The target was a DUF3168 domain-containing protein from Streptomyces, possibly a single domain of it, and the starting design was a 70-residue minibinder.

Target sequence: MDGRVVALGTQATIISGTARSCGLGAIPLSTATPTGAALPYTVLYDLGQIPSGAPFGDPASEAAVLVQVTSYASTADIALATADKVRRAFLQRNAADTDWAFPITLTGYKVIGRESDREDGLGLSGSNYSYVQRFKLHVSTSS

Starting design: SREDAALMRGILANYGGKFSKRDIDEIMREFEGFSIEQQIQLWAAFVEANPKKDHLEVMVRIIRAARRNQ

This is the structural model for those sequences.
């Protein structure tokens, strides 16, 4: 899978679900906006892929993509609340229970499954609280 | 790129029905010259602002303010 496409689409979903900035592999700083990122914010890390195509088909037609999302906040309460919004962004179902509440848009791919991998919980990162979560996305090529 | 543009259009289209197709076309024209990474950061600024109305105007204002600072 194109890891760049998966990362960018996933980053957008985290932004939508938390209503806060999300950085890709770094804190969300930008010289293209009038303001830098304020706490709380998140950082998305791509942790790699496990290809899983059909035995007699395209071996790269599906993959499990592991991602980490670290929530940062000035207080423990806000870090926990931000992490809950991240969890809901990935795993919450819509009210009708027919789909996920927050779509993940991937050009040329589709997310066919989502699950929590693990949570490392609340910690400190310098003077800020952090909350580390890992998710697994099952991604297929779009037809 | 064409793939990046399709990605950003999809992101805008999936955001709570706040943008029509015509709105998205205008936003994509305003995004010219910005990388996809910058476009996502500008869109994040819009989401954080959480406007109650005039979504296109607010989005365009954010993009144009960023352009002035380049």
């Amino acid at each position: 899978m194109d890891g760049r496409v998966v990362a960018l689409g996933t980053q957008a979903t985290i932004i939508s679900g938390t209503a806060r900035s999300c950085g890709l592999g770094a804190i969300p700083l930008s010289t293209a906006t009038p303001t830098g990122a304020a706490l709380p914010y998140t950082v998305l890390y791509d942790l790699g892929q496990i290809p899983s195509g059909a035995p007699f088909g395209d071996p790269a037609s599906e993959a499990a993509v592991l991602v980490q999302v670290t929530s940062y906040a000035s207080t423990a309460d806000i870090a926990l609340a931000t992490a809950d919004k991240v969890r809901r962004a990935f795993l919450q179902r819509n009210a009708a229970d027919t789909d996920w509440a927050f779509p993940i848009t991937l050009t040329g791919y589709k997310v066919i499954g989502r699950e929590s991998d693990r949570e490392d919980g609340l910690g400190l990162s310098g003077s800020n609280y952090s909350y580390v979560q890992r998710f697994k996305l099952h991604v297929s090529t779009s037809s | 790129s064409r793939e990046d543009a399709a990605l950003m259009r999809g992101i805008l289209a999936n955001y709570g029905g706040k943008f029509s197709k015509r709105d998205i076309d205008e936003i994509m024209r305003e995004f010219e010259g910005f990388s996809i990474e910058q476009q996502i950061q500008l869109w994040a600024a819009f989401v954080e602002a959480n406007p109650k109305k005039d979504h296109l105007e607010v989005m365009v204002r954010i993009i144009r303010a960023a352009r002035r600072n380049q």

All structures and outcomes were computed, with effects on binding inferred from modelled complexes rather than measured.

The binder laid its first and third helices against a target helix and nearby loops. From helix 1, Asp4 formed a salt bridge with target Arg4, Leu7 packed against target Leu8 and Thr105 and made a backbone hydrogen bond to Thr107, and Ile11 met target Ala12. Binder Asn14 lay on target Pro103 and hydrogen-bonded to Thr105, while binder Tyr15 rested on target Ser16. From helix 3, Ile36, Ile40, Trp43, Ala44 and Val47 covered the target from Leu8 to Ala19, and Glu48 reached target Arg20 and Ser21. All changes below were made in the binder.

## Mutant 1

Tyr15His + Leu56Ala scored level with the parent sequence, which was kept. In the loop after helix 1, the smaller histidine only grazed target Ser16, where tyrosine had packed. Position 56, in helix 4, had no lasting target contact in either form. The Ser16 contact therefore seemed to contribute little.

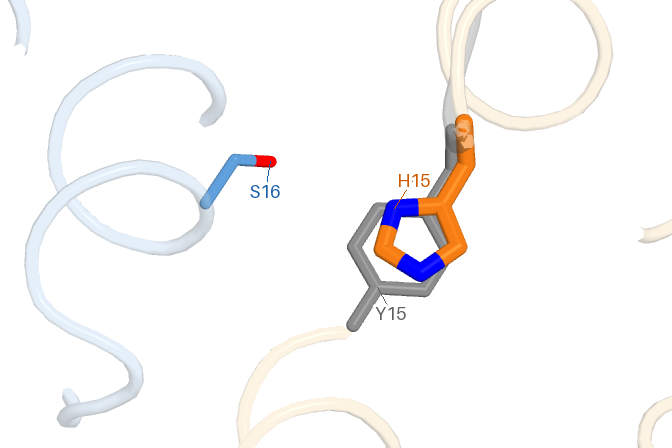
Tyr15His beside target Ser16, with the old side chain gray, the new one orange and target residues blue. Only one of the repeated predictions is pictured each time, with dashes for its possible hydrogen bonds; the text counts only contacts that most of the models share.

## Mutant 2

Glu37Gln + Ile40Gln was predicted to be severely damaging, and no reliable binding mode emerged. Both sites lay in helix 3, where Glu37 had only brushed target Arg4 but Ile40 had packed against target Leu8 and Gln11. Placing a polar amide against leucine was a plausible cause, although the changes were not separated.

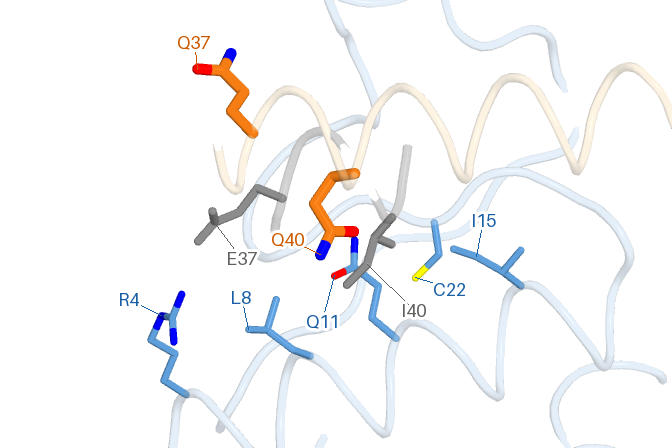
Ile40Gln and Glu37Gln overlaid on the parent's pose, near target Arg4, Leu8 and Gln11.

## Mutant 3

Gly10Glu + Ile11His scored far below the parent sequence. In helix 1, Glu10 turned a faint contact with target Thr105 into packing and added a hydrogen bond to Thr107, while His11 still met target Ala12. However, binder Leu7 lost its packing on target Leu8 and its backbone bond to Thr107. The larger side chains may have nudged the helix out of place.

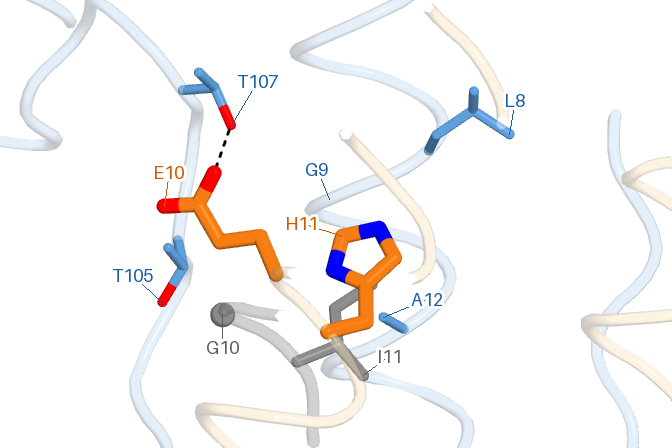
Ile11His and Gly10Glu with target Leu8, Ala12, Thr105 and Thr107.

## Mutant 4

Leu7Gln + Trp43Asn was expected to reduce affinity sharply, and the complex could not be modelled with confidence. Leu7 had sat against target Leu8 and Thr105, while Trp43 had spanned target Ala12, Ile15 and Ser16. A small, polar asparagine could hardly replace that broad ring, but this pair alone could not assign the blame.

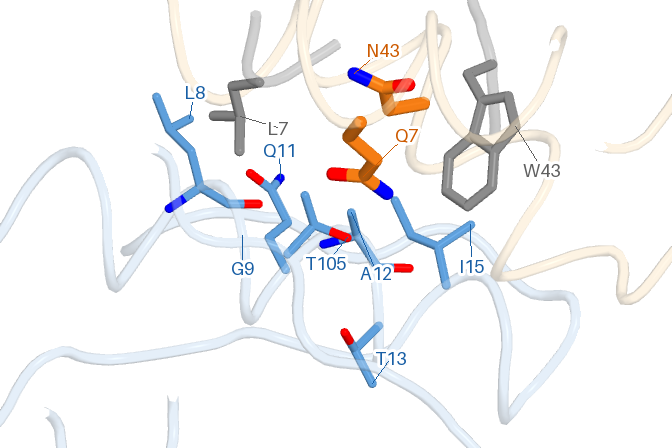
Leu7Gln and Trp43Asn overlaid on the parent's pose, near target Leu8, Ala12, Ile15 and Thr105.

## Mutant 5

Trp43Tyr + Glu48Gln outperformed the parent sequence in silico and replaced it. Tyr43 gave up tryptophan's packing on target Ala12, kept Ile15 and hydrogen-bonded to Ser16. Gln48 lost glutamate's packing on target Arg20 and its hydrogen bonds to Ser21, retaining only glancing contacts. A smaller ring may have fitted the target helix better, though the contacts did not clearly explain the gain.

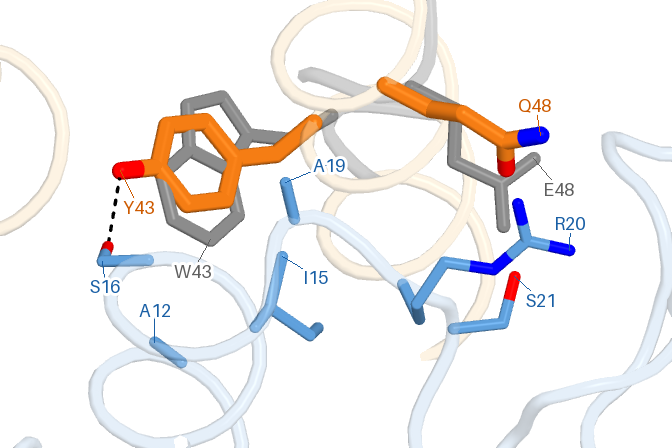
Trp43Tyr and Glu48Gln with target Ala12, Ile15, Ser16, Arg20 and Ser21.

## Mutant 6

Ile11Lys + Ala44Tyr was computed to be highly unfavorable, leaving the binder's placement uncertain. Ile11 had packed on target Ala12, and Ala44 on target Ile15. Burying a charge at the first site or forcing a large ring into the second could each have disrupted this close, nonpolar fit.

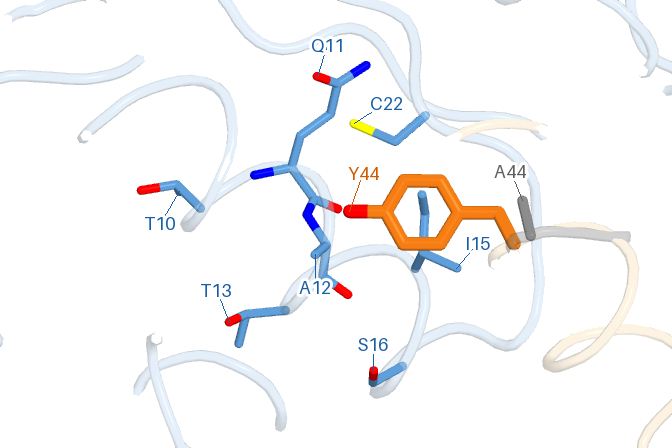
Ala44Tyr overlaid on the parent's pose, near target Gln11, Ala12 and Ile15.

## Mutant 7

Phe31Tyr + His55Arg was predicted to be tolerated, with no real gain, so the parent sequence stayed. Neither position, in helices 2 and 4 respectively, touched the target consistently before or after, which probably explained the indifference.

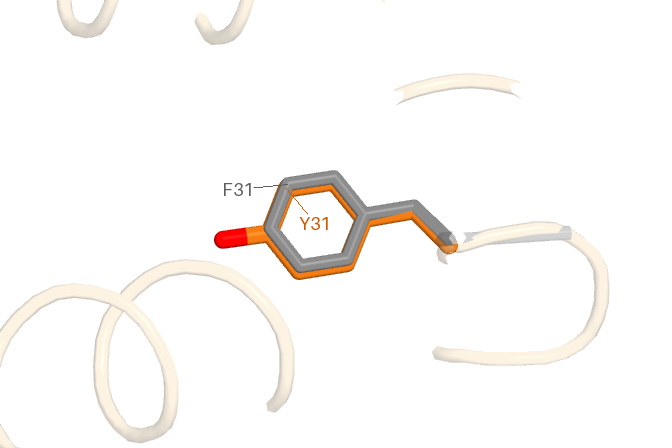
Phe31Tyr, with no target residue near enough to be drawn.

## Mutant 8

Ala6Thr + Ile36Gln underperformed badly in silico and gave no dependable pose. Ala6 in helix 1 had merely skimmed target Thr107, whereas Ile36 in helix 3 had packed on target Leu8. As in mutant 2, a polar replacement beside that leucine was the likelier culprit.

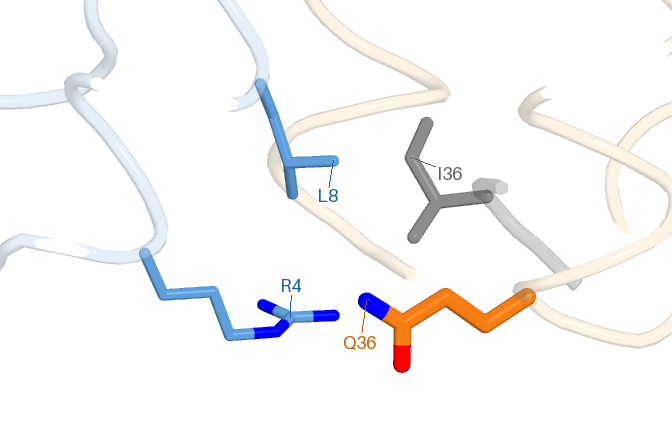
Ile36Gln overlaid on the parent's pose, near target Arg4 and Leu8.

## Mutant 9

Asp4Ala + Phe34Arg scored far below the parent sequence, with no trustworthy complex. Alanine could not keep the salt bridge from Asp4 to target Arg4. Phe34, in the loop before helix 3, had no regular target contact but may have supported the binder's own fold. Either loss could have mattered.

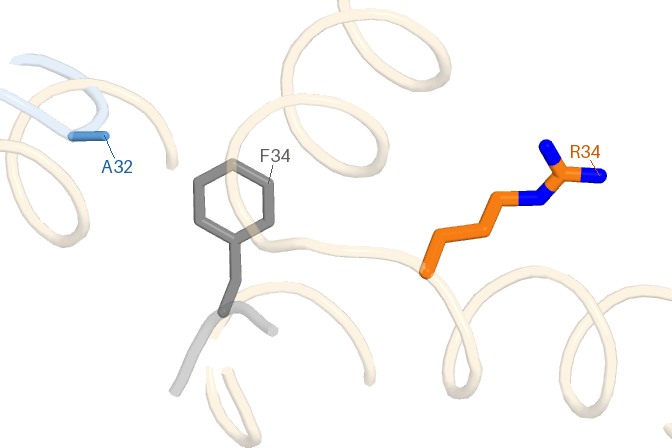
Phe34Arg overlaid on the parent's pose, near target Ala32.

## Mutant 10

Gln41Val + Leu42Asn was expected to reduce affinity greatly, and the docking became uncertain. In helix 3, Gln41 had hydrogen-bonded to the backbone of target Cys22, and Leu42 had packed on target Thr31. Valine's side chain could not make that bond, and asparagine offered less nonpolar surface, so both sites plausibly suffered.

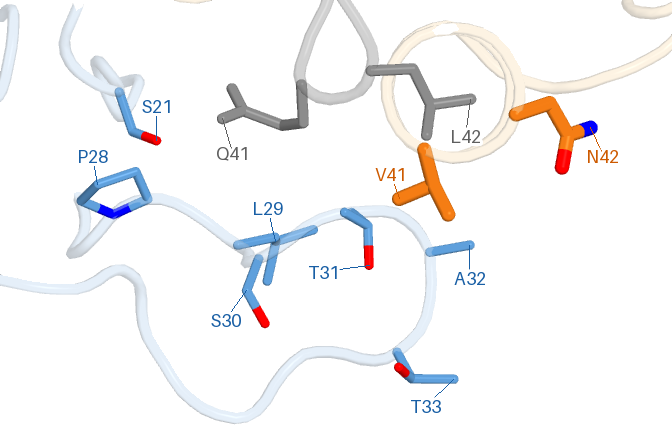
Gln41Val and Leu42Asn overlaid on the parent's pose, near target Ser21, Pro28 and Thr31.

## Mutant 11

Tyr43Phe + Asn69Arg was predicted to be advantageous and became the parent sequence. Without the hydroxyl, position 43 lost its hydrogen bond to target Ser16 but packed on Ala12 as well as Ile15. In helix 4, where asparagine had made no persistent contact, Arg69 reached the backbone of target Thr31 with a hydrogen bond and lay against Ala32. Binder Tyr15 also gained packing on target Ser16. The nonpolar ring, the longer reach or both may have helped.

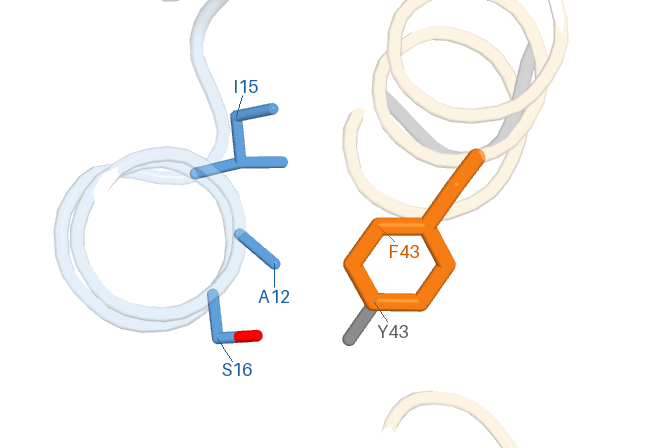
Tyr43Phe with target Ala12, Ile15 and Ser16.

## Mutant 12

Asp4Pro + Gly10Leu was computed to be strongly unfavorable. Pro4 lost the salt bridge to target Arg4, and Leu10 pressed on target Leu8 and Thr105, where glycine had hardly touched. The binder shifted, losing the backbone bond from Leu7 to target Thr107 and the packing of Leu42 on target Thr31 and of Phe43 on target Ala12. As in mutant 3, bulk at position 10 may have acted as a wedge.

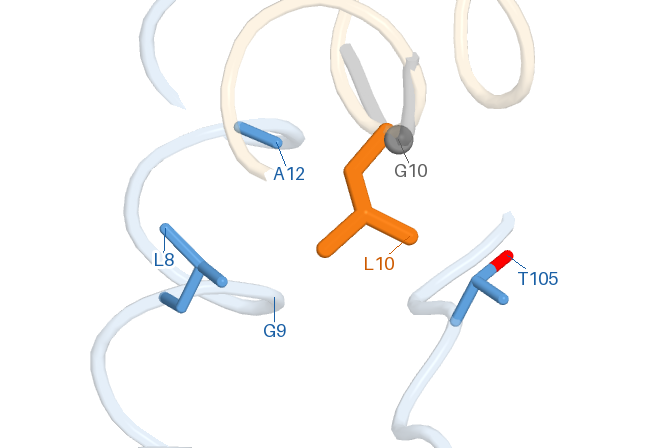
Gly10Leu with target Leu8, Gly9, Ala12 and Thr105, the parent binder overlaid on the mutant's pose.

## Mutant 13

Ile36Val + Gln41Lys fell far below the parent sequence in silico, without a convincing pose. Valine shortened the side chain that had reached target Leu8, and lysine replaced the amide bonded to the backbone of target Cys22 with a charged group. Even a conservative trim may have been costly, though the lysine could equally have been responsible.

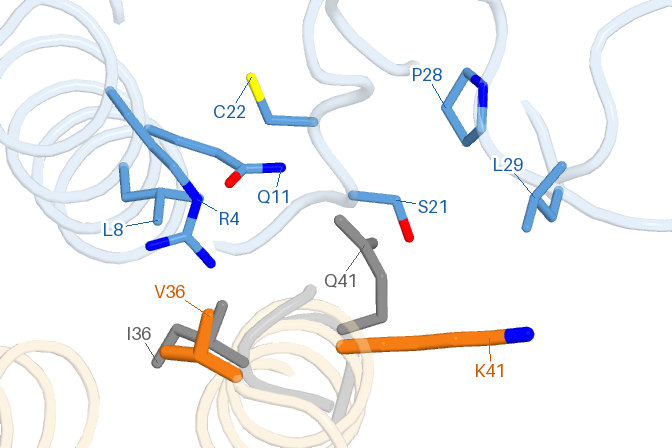
Gln41Lys and Ile36Val with target Leu8, Ser21 and Cys22.

## Mutant 14

Ala6Leu + Glu37Arg scored below the parent sequence. Leu6 packed more fully on target Thr107, while position 37 exchanged a light touch on target Arg4 for one on Leu8. Binder Phe43 lost target Ala12, and binder Glu3 came near the like-charged target Asp2. These effects, perhaps with repulsion between the new arginine and target Arg4, seemed to outweigh the added packing.

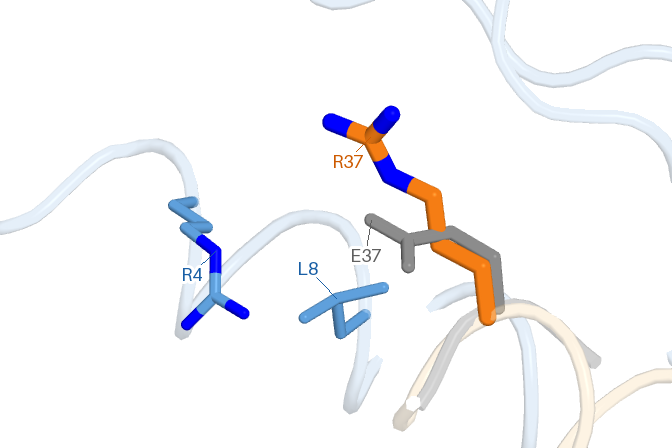
Glu37Arg with target Arg4 and Leu8.

## Mutant 15

Glu3Val + Arg69Phe was predicted to be very damaging. Val3, early in helix 1, packed on target Thr107 and made a backbone hydrogen bond to it, where glutamate had scarcely touched. Binder Glu37 also gained a salt bridge to target Arg4. Against this, Phe69 lost arginine's contacts with target Thr31 and Ala32, and binder Phe43 lost target Ala12. The losses apparently counted for more.

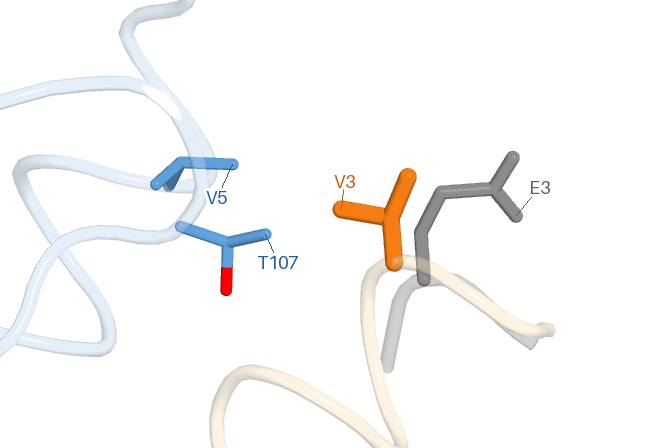
Glu3Val with target Val5 and Thr107.

## Mutant 16

Leu7Gln + Val47Ala was expected to enhance affinity and was carried forward. Gln7 kept leucine's packing on target Leu8 and the backbone bond to Thr107. It traded packing on Thr105 for packing on Val5 and hydrogen-bonded to the backbones of both, suggesting that the site suited a long side chain with a polar tip.

Ala47 only brushed target Ile15 and Ala19, where valine had packed, perhaps letting helix 3 settle closer. Binder Gln41 gained a hydrogen bond to target Ser21, binder Ala44 packed on that serine, and binder Ile11 reached target Thr105. In hindsight, Trp43Asn looked the likelier problem in mutant 4, although the backgrounds differed.

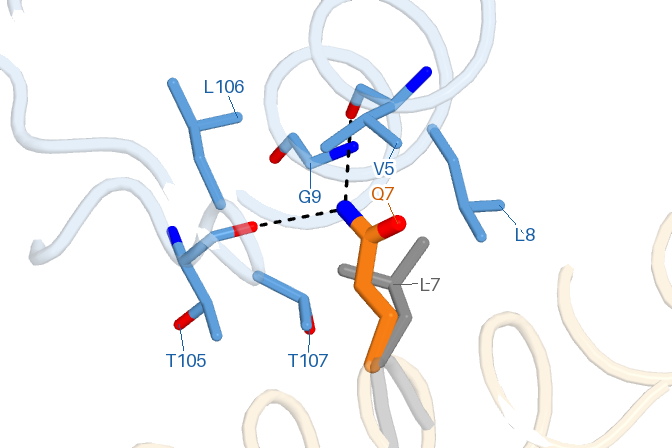
Leu7Gln with target Val5, Leu8, Thr105 and Thr107.

## Mutant 17

Ile11Leu + Gln48Leu underperformed the parent sequence by a wide margin in silico. Leu11 kept isoleucine's contacts with target Ala12 and Thr105, and Leu48 packed on target Arg20, which glutamine had only grazed. Binder Ile40 lost its packing on target Leu8, but the contacts otherwise did little to explain so large a drop.

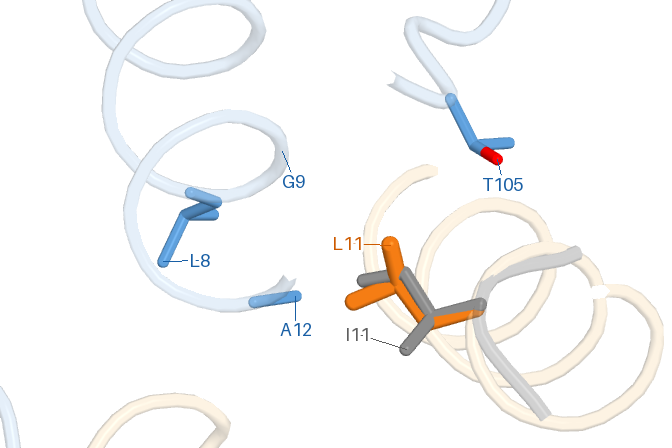
Ile11Leu with target Leu8, Gly9, Ala12 and Thr105.

## The resulting design

Mutant 16 was the best overall and scored far above the start, with a confidently predicted interface. It carried Leu7Gln + Trp43Phe + Val47Ala + Glu48Gln + Asn69Arg.

Final sequence: SREDAAQMRGILANYGGKFSKRDIDEIMREFEGFSIEQQIQLFAAFAQANPKKDHLEVMVRIIRAARRRQ

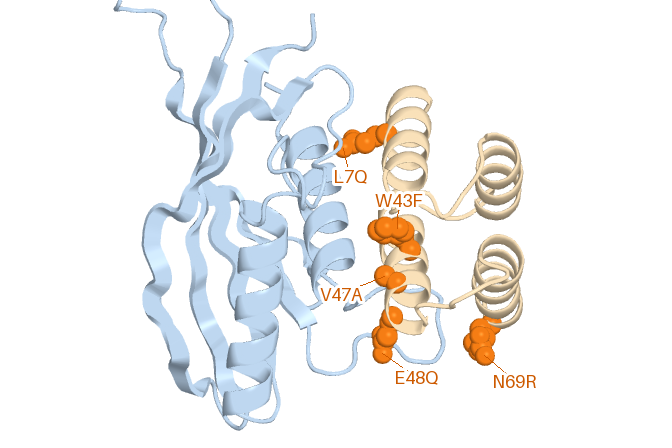
The whole final complex, with the target pale blue, the binder pale orange and side chains differing from the start as orange spheres.

## What the predictions favored

The predictions favored a close nonpolar fit along target Leu8, Ala12 and Ile15, supplied by binder Ile11, Ile36, Ile40, a small Ala44 and an aromatic ring at 43, phenylalanine in the best design. Around this core they favored polar partners: binder Asp4 for target Arg4, Gln7 for the backbone of target Val5, Thr105 and Thr107, Asn14 for target Thr105, and Gln41 for target Ser21 and Cys22. Binder Ala47, Gln48 and Arg69 came with improvements, but none was a firm contact in the final model.

The patterns to avoid were polar or charged residues in the core, bulk at binder positions 10 and 44, and replacement of Asp4, Ile11 or Gln41. Because changes always came in pairs, these remained inferences. Added contacts often failed to pay when existing ones were lost, particularly those with target Leu8 and Ala12.